# Reading a nanobody interface with a DUF488 domain-containing protein

The target is an archaeal DUF488 domain-containing protein: MQIEKTVYDKRSTSDGKRILAMRLWPRGVRKESIDLWLKDVGTNRELIKDWKAGNVTRAQYEKRYNIDMKGELQRKLVKEIADYARAGPITLLCSCKDPNTCHRSLLKTLVEAEL

The starting nanobody, numbered sequentially along its chain: QVQLVESGGGLVQAGGSLRLSCAASGFPVRFYNMAWFRRAPGKEREFVAYIRGLRGIKEYTDSVKGRFTISRDHAKNTVSLQMNSLRPEDTAVYYCAKSFTISDFEVDYWGQGTRVTVSA

Folding the sequences together gives this model.
Amino acid sequence: MQIEKTVYDKRSTSDGKRILAMRLWPRGVRKESIDLWLKDVGTNRELIKDWKAGNVTRAQYEKRYNIDMKGELQRKLVKEIADYARAGPITLLCSCKDPNTCHRSLLKTLVEAEL
Amino acid sequence: QVQLVESGGGLVQAGGSLRLSCAASGFPVRFYNMAWFRRAPGKEREFVAYIRGLRGIKEYTDSVKGRFTISRDHAKNTVSLQMNSLRPEDTAVYYCAKSFTISDFEVDYWGQGTRVTVSA
């Protein structure tokens, strides 16, 4: 399971299944570049807003994201991502260039706990 | 090339049963989220049922719960909708759909549809 690519990076064979983890479809992205779109494991809009405005620290962002992922639907989706990861290569995608400035690293940790 | 071909529609009396089938080609149904939608005369297409994930998680619109069952067959690469206790309001064109989203209904590909008519 990799998180190093953005949604804008070209598909390669090593990507496996390309899973988009964003609440909104990113501008300029073709549907053919994505295999699955998991909206509800993306960072919620209020948290994105606060993060981009500099109103939360990284620690506060992580806490809020991880709390959001404890929702009933989100727990089910994390387990379903783990199923895909056991079945073959996957890539978790977001529009952010650096996976450490978004939720992809947190989501990877949550998925790995279910492996 | 992705293709979805529905079959099994027809005329049936209220209280009857019908089984719809969707033959998929160009992708394995096991991996992707598959759904049935329907379009009643004069209405927009509405969600009926989906089957998602490798575990085959099923969800239904409220009006069909307990009466309809979605299933899939990996060997035949088909998705089916068993419709029991049919009512006149179930009259619609039924569409098989491949969805690339998991938690909602952002459809990639539609089938051409199969007509179901339920007489009183």

All structures here are predicted, and the binding outcomes are computed from them rather than measured.

## CDR1 and CDR3

What happens when the starting nanobody receives F31M+S103L? Predicted binding is essentially unchanged, so the start remains the running best. In CDR1, methionine keeps phenylalanine's packing against target Y84, while the backbone hydrogen bond moves from Y84 to target K17. In CDR3, leucine trades serine's hydrogen bond to target D40 for contact with target L73.

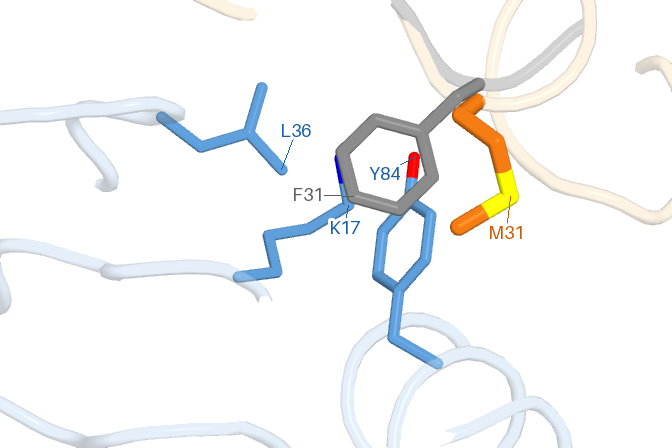
F31M near target K17, L36 and Y84, with the old side chain gray, the new one orange and target residues blue. Throughout, dashed lines are the polar contacts of just the one model drawn; a bond that most other predictions lack is treated as absent in the text.

How does S103T fare on its own? It is a better predicted binder and becomes the running best. Threonine keeps the hydrogen bond to target D40 and also reaches target L73. Having both a hydroxyl and a methyl group probably lets it serve a polar and a nonpolar neighbor at once.

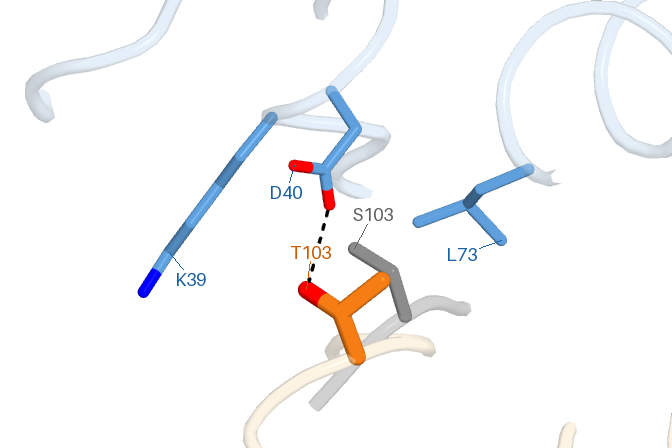
S103T with target K39, D40 and L73.

What would you expect from F31A+F100E? Predicted binding is greatly reduced, and the variant has no reliable placement on the target. Binder F31 had rested against target K17 and Y84, and binder F100 against target W25, K31 and W37. Alanine removes one ring and glutamate replaces the other with a charge, so either edit could be responsible.

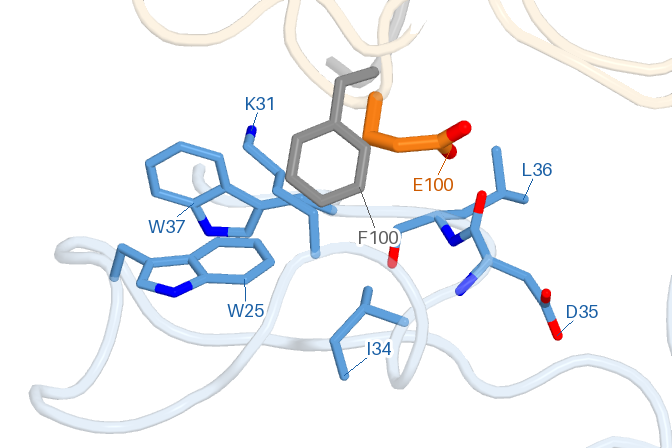
F100E among target W25, K31, I34, D35, L36 and W37.

Does F105D, further along CDR3, make a difference? It is expected to hurt binding severely. Binder F105 has no consistent target contact, yet with aspartate the complex cannot be modelled with confidence. The contacts do not explain this, although the ring may support the shape of this version of the loop.

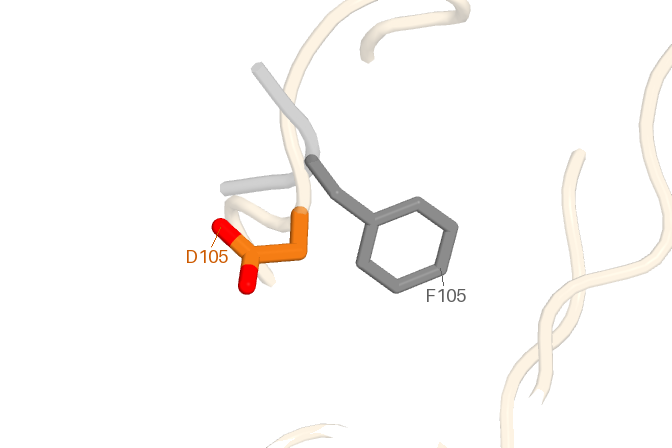
F105D, with no target residue close enough to draw.

What does F31I do in CDR1? It gives a poorer predicted binder whose position on the target is uncertain. Phenylalanine had packed against target K17 and Y84, with a backbone hydrogen bond to Y84. Isoleucine is also hydrophobic, but it branches close to the backbone and may fit this spot less easily.

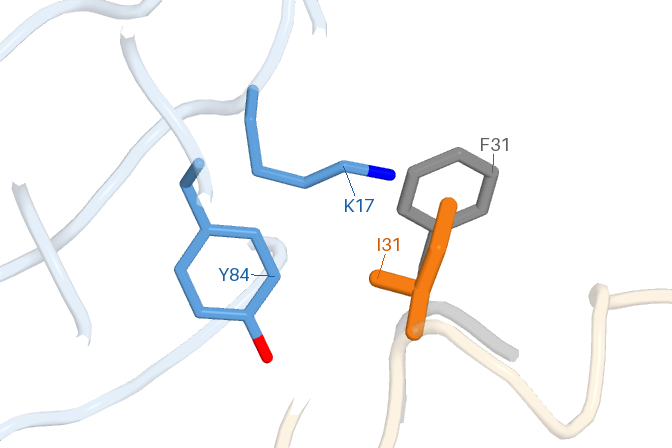
F31I beside target K17 and Y84.

How does CDR3 respond to D104P+E106D? Predicted binding is greatly improved, and both edits join the running best. Binder D104 had formed a salt bridge with target K39, while E106 only grazed target W37 and K39. Neither replacement holds a steady contact, and binder F31 exchanges its packing and its bond to target Y84 for a backbone hydrogen bond to target K17.

These contacts do not account for the gain. Proline may restrict the loop to a useful shape, but its effect cannot be separated from that of the shorter acid.

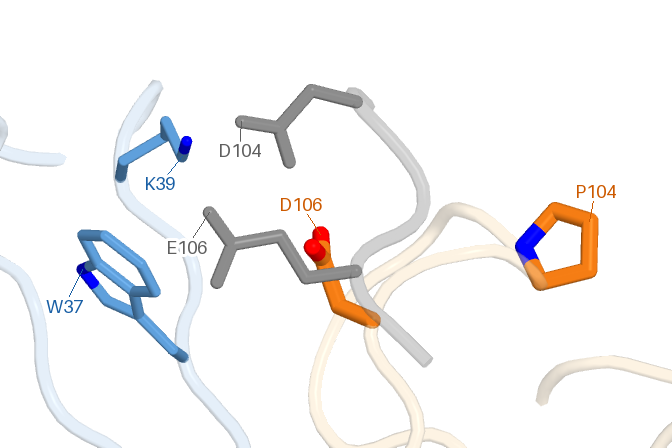
D104P+E106D with target W37 and K39.

## CDR2 and CDR1

Does K58T in CDR2 shift the prediction? Predicted binding stays about the same, and the edit is not kept. Neither lysine nor threonine engages the target consistently, which suggests that this charge contributes little to the interface.

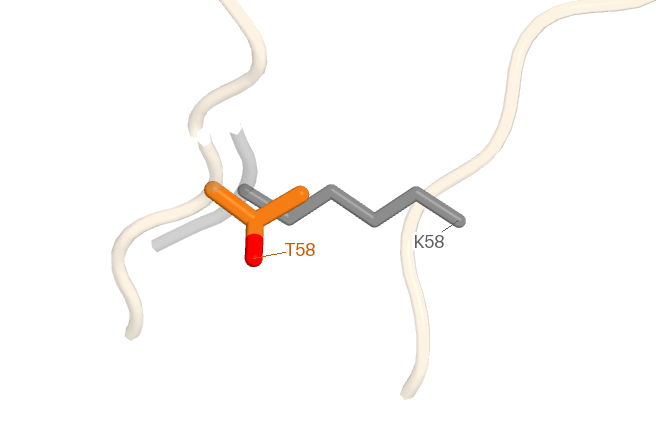
K58T, with no target residue within drawing distance.

What about F31I+R55F? This variant is a much poorer predicted binder, with no dependable bound arrangement. Binder F31 had a backbone hydrogen bond to target K17, and binder R55 formed a salt bridge with target D83 despite the like charge of target R86 nearby. Phenylalanine cannot supply that bridge, but F31I was already unfavorable in an earlier background, so the loss cannot be assigned to R55F alone.

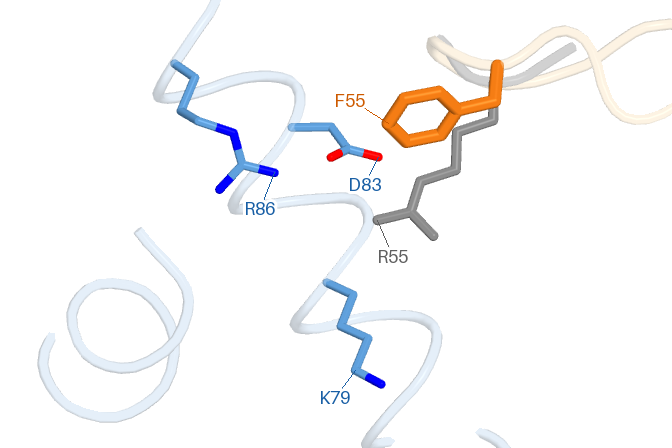
R55F near target K79, D83 and R86, with the variant laid onto the earlier design's pose.

How does N33A affect the complex? Predicted binding falls sharply. The CDR1 asparagine only brushes target L36 and Y84, and alanine makes no lasting contact. The drop comes even though binder F31 regains its packing on target K17 and Y84 and its backbone bond to Y84. Asparagine may therefore have a structural role that its light contacts do not reveal.

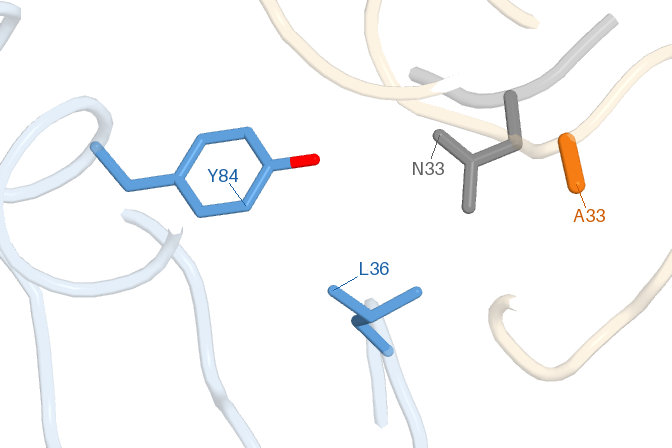
N33A beside target L36 and Y84.

And Y32E, one position earlier? Predicted binding holds about level, so the running best keeps its tyrosine. The ring had lain against target D35, whereas glutamate forms a salt bridge with target K17. One kind of interaction appears to compensate for the other.

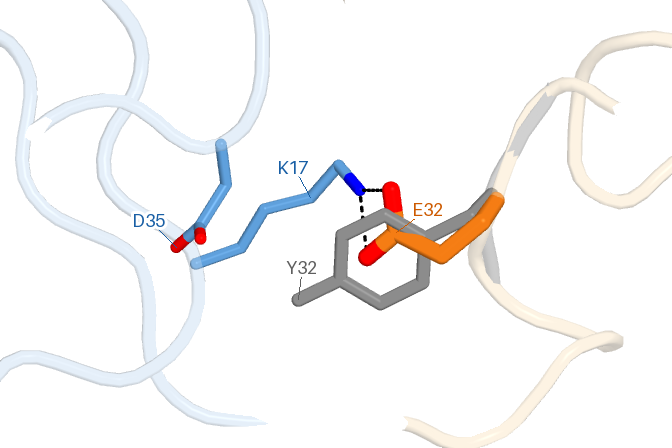
Y32E with target K17 and D35.

## Around the target's K17, K31 and W37

What does F105D do now that the binder carries P104 and D106? This time it is expected to help binding, and it is carried forward. Where phenylalanine had no steady partner, D105 makes a backbone hydrogen bond to target K31. Binder F31 and Y32 gain packing on target K17, F31's backbone bond returns to target Y84, and binder F100 loses its backbone bond with target W37.

Only D104P+E106D separates this variant from the earlier F105D variant. Those neighbors plausibly reshape the loop so that it can accommodate aspartate.

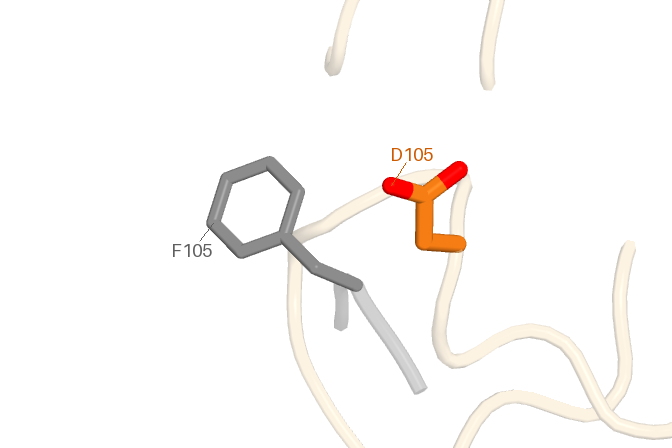
F105D, with the old binder laid onto the new pose and no target residue close enough to draw.

What follows from making binder position 31 polar with F31Q? Predicted binding is effectively unchanged, and phenylalanine stays. Glutamine preserves the packing on target K17 and the backbone bond to target Y84, and adds a hydrogen bond to K17. That may offset the loss of ring packing on Y84 and of binder I57's contact with target E80.

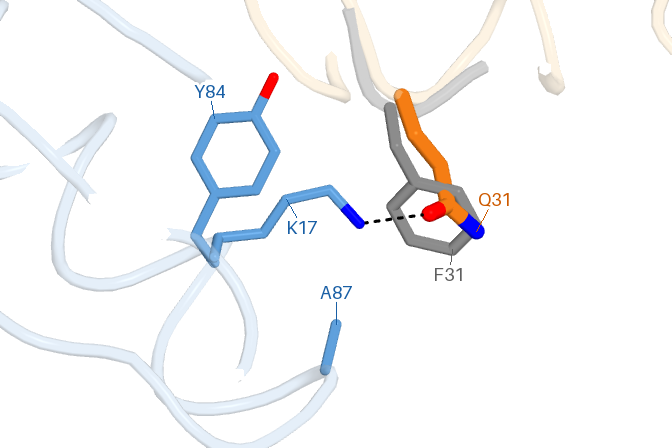
F31Q near target K17, Y84 and A87.

Does returning to serine with T103S matter? The variant is a comparable predicted binder, and the running best retains threonine. Neither residue now contacts the target steadily. Threonine's earlier advantage seems to have depended on the loop as it was before positions 104 to 106 changed.

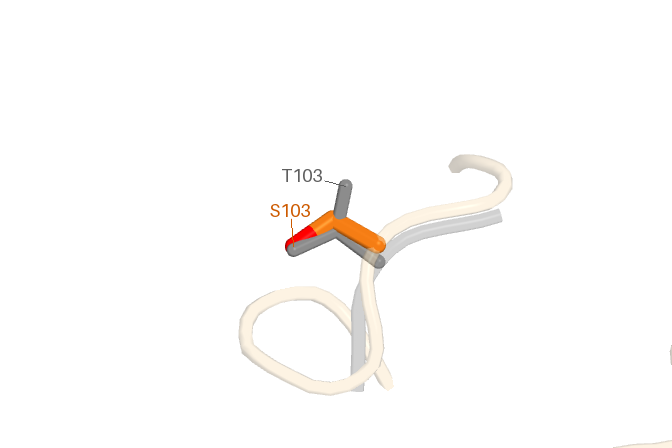
T103S, with no target residue near enough to show.

How does a larger ring fare in F100W? Predicted binding is strongly reduced. Binder F100 nestles against target W25, K31, I34, L36 and W37. Tryptophan reaches much the same patch but exchanges K31 for D35, while binder I57 loses its packing on target E80 and binder D106 its packing on target W37. The extra bulk may nudge other parts of the nanobody out of place.

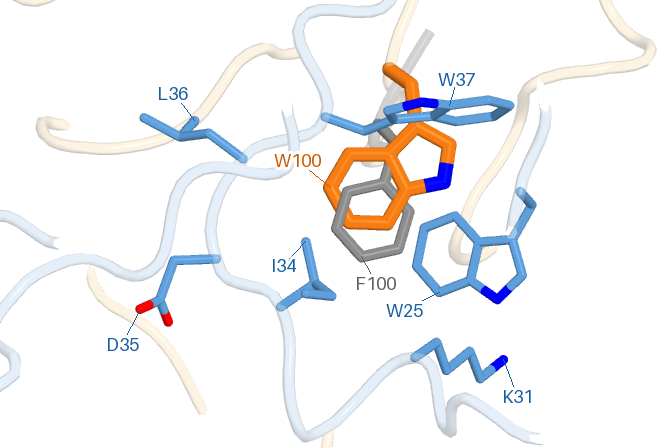
F100W among target W25, K31, I34, D35, L36 and W37.

## The target's E80–Y84 helix and the loop around L36

What comes of G53P+D105T? The pair yields a far poorer predicted binder that cannot be placed confidently. Binder G53 had lightly touched target E80 and Y84, and binder D105 had its backbone bond to target K31. Proline could forbid a CDR2 conformation that glycine allows, or threonine could disturb CDR3, and this variant cannot distinguish the two.

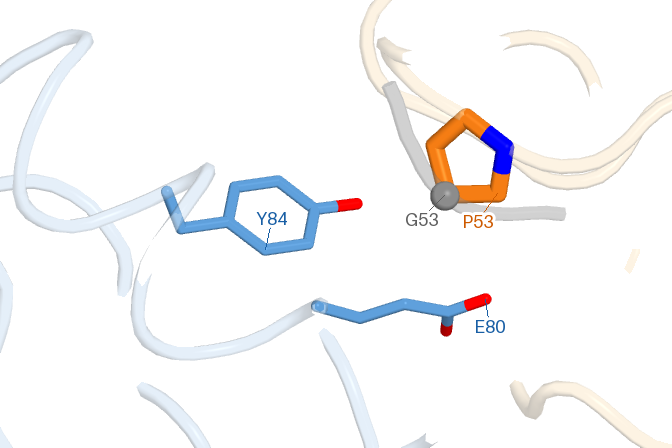
G53P beside target E80 and Y84.

Is the interface sensitive to I57V? Predicted binding hardly moves, and isoleucine is retained. This CDR2 residue packs against target E80, which valine, one carbon smaller, only just reaches. A small trim that preserves a branched, nonpolar side chain appears tolerable.

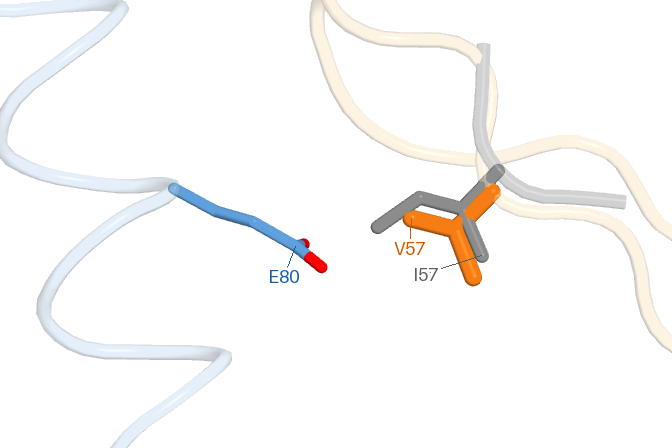
I57V next to target E80.

What does the longer side chain of N33M bring? It is expected to hurt binding considerably. Methionine keeps asparagine's faint contact with target L36 but not the one with Y84. Binder Y32 also stops packing on target K17, as does binder I57 on target E80. Together with N33A, this suggests that the position needs asparagine's particular size or polarity.

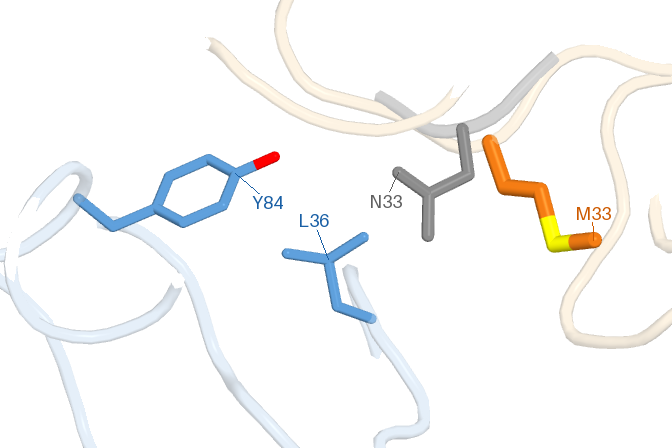
N33M with target L36 and Y84.

How does I57S compare with the running best? It is a much poorer predicted binder, and its docking is uncertain. Serine is small and polar, with little surface to replace isoleucine's packing on target E80. Since valine was tolerated with only a light touch there, nonpolar bulk may matter as much for supporting CDR2 as for the contact itself.

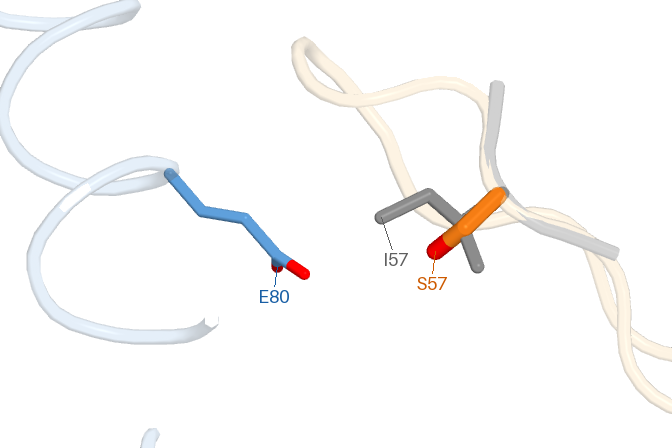
I57S near target E80, with the variant laid onto the earlier design's pose.

Where does F31M+F100H lead? Predicted binding is reduced by a wide margin. Binder M31 still packs on target K17 and Y84 but lacks the backbone bond to Y84. Binder H100 touches target L36 and W37 and hydrogen-bonds to W37's backbone, yet gives up target W25, K31 and I34. Binder I57 also loses its packing on target E80. The smaller, more polar histidine is the likelier cause, since F31M appeared in a neutral variant earlier, but neither edit is tested alone.

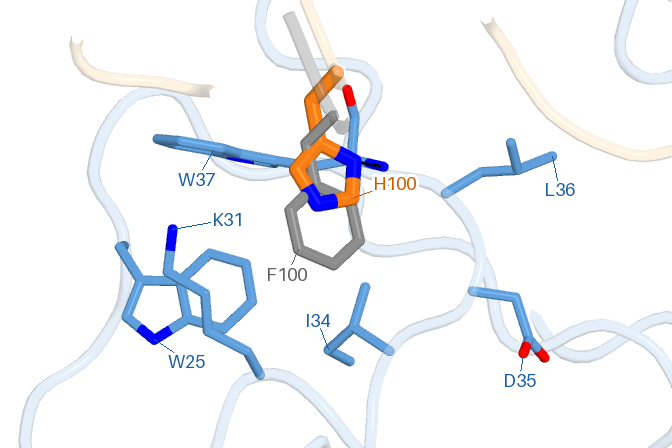
F100H among target W25, K31, I34, D35, L36 and W37.

## The whole interface

The overall best design carries S103T+D104P+F105D+E106D. It is a far better predicted binder than the start, and its interface is modelled with confidence.

Its sequence is: QVQLVESGGGLVQAGGSLRLSCAASGFPVRFYNMAWFRRAPGKEREFVAYIRGLRGIKEYTDSVKGRFTISRDHAKNTVSLQMNSLRPEDTAVYYCAKSFTITPDDVDYWGQGTRVTVSA

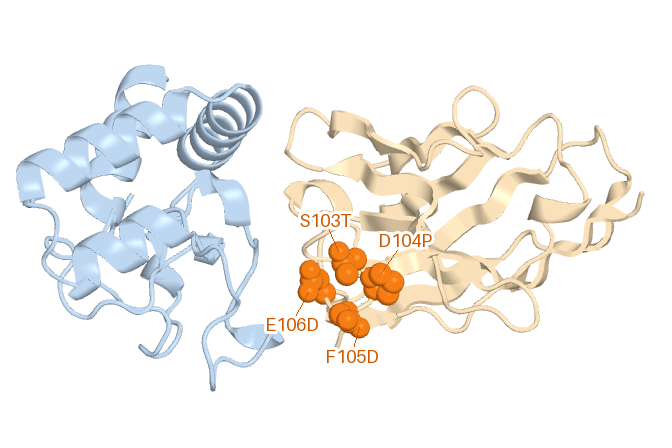
The final complex, with the target pale blue, the binder pale orange and side chains that differ from the start as orange spheres.

The predictions favor phenylalanine at binder position 100, against the largely hydrophobic patch of target W25, K31, I34, L36 and W37. Further along CDR3, they favor P104, D105 and D106 in combination. Binder D105 and V107 make backbone hydrogen bonds to target K31, while D106 packs on target W37 and forms a salt bridge with target K39. In that setting, serine and threonine serve about equally at binder position 103.

Along the target helix, binder R52 and R55 pair with target E80 and D83, and binder L54 lies against target D83 and Y84, although none of the three is tested alone. Binder position 57 appears to need a branched, nonpolar side chain. In CDR1, which meets target K17, D35 and Y84, the predictions accept phenylalanine or glutamine at 31 and tyrosine or glutamate at 32, but favor keeping asparagine at 33.

The binder choices they argue against are isoleucine at 31, alanine or methionine at 33, serine at 57, tryptophan at 100, and aspartate at 105 without the neighboring edits. Glutamate or histidine at 100, proline at 53 and phenylalanine at 55 also look risky, though that evidence comes only from paired edits.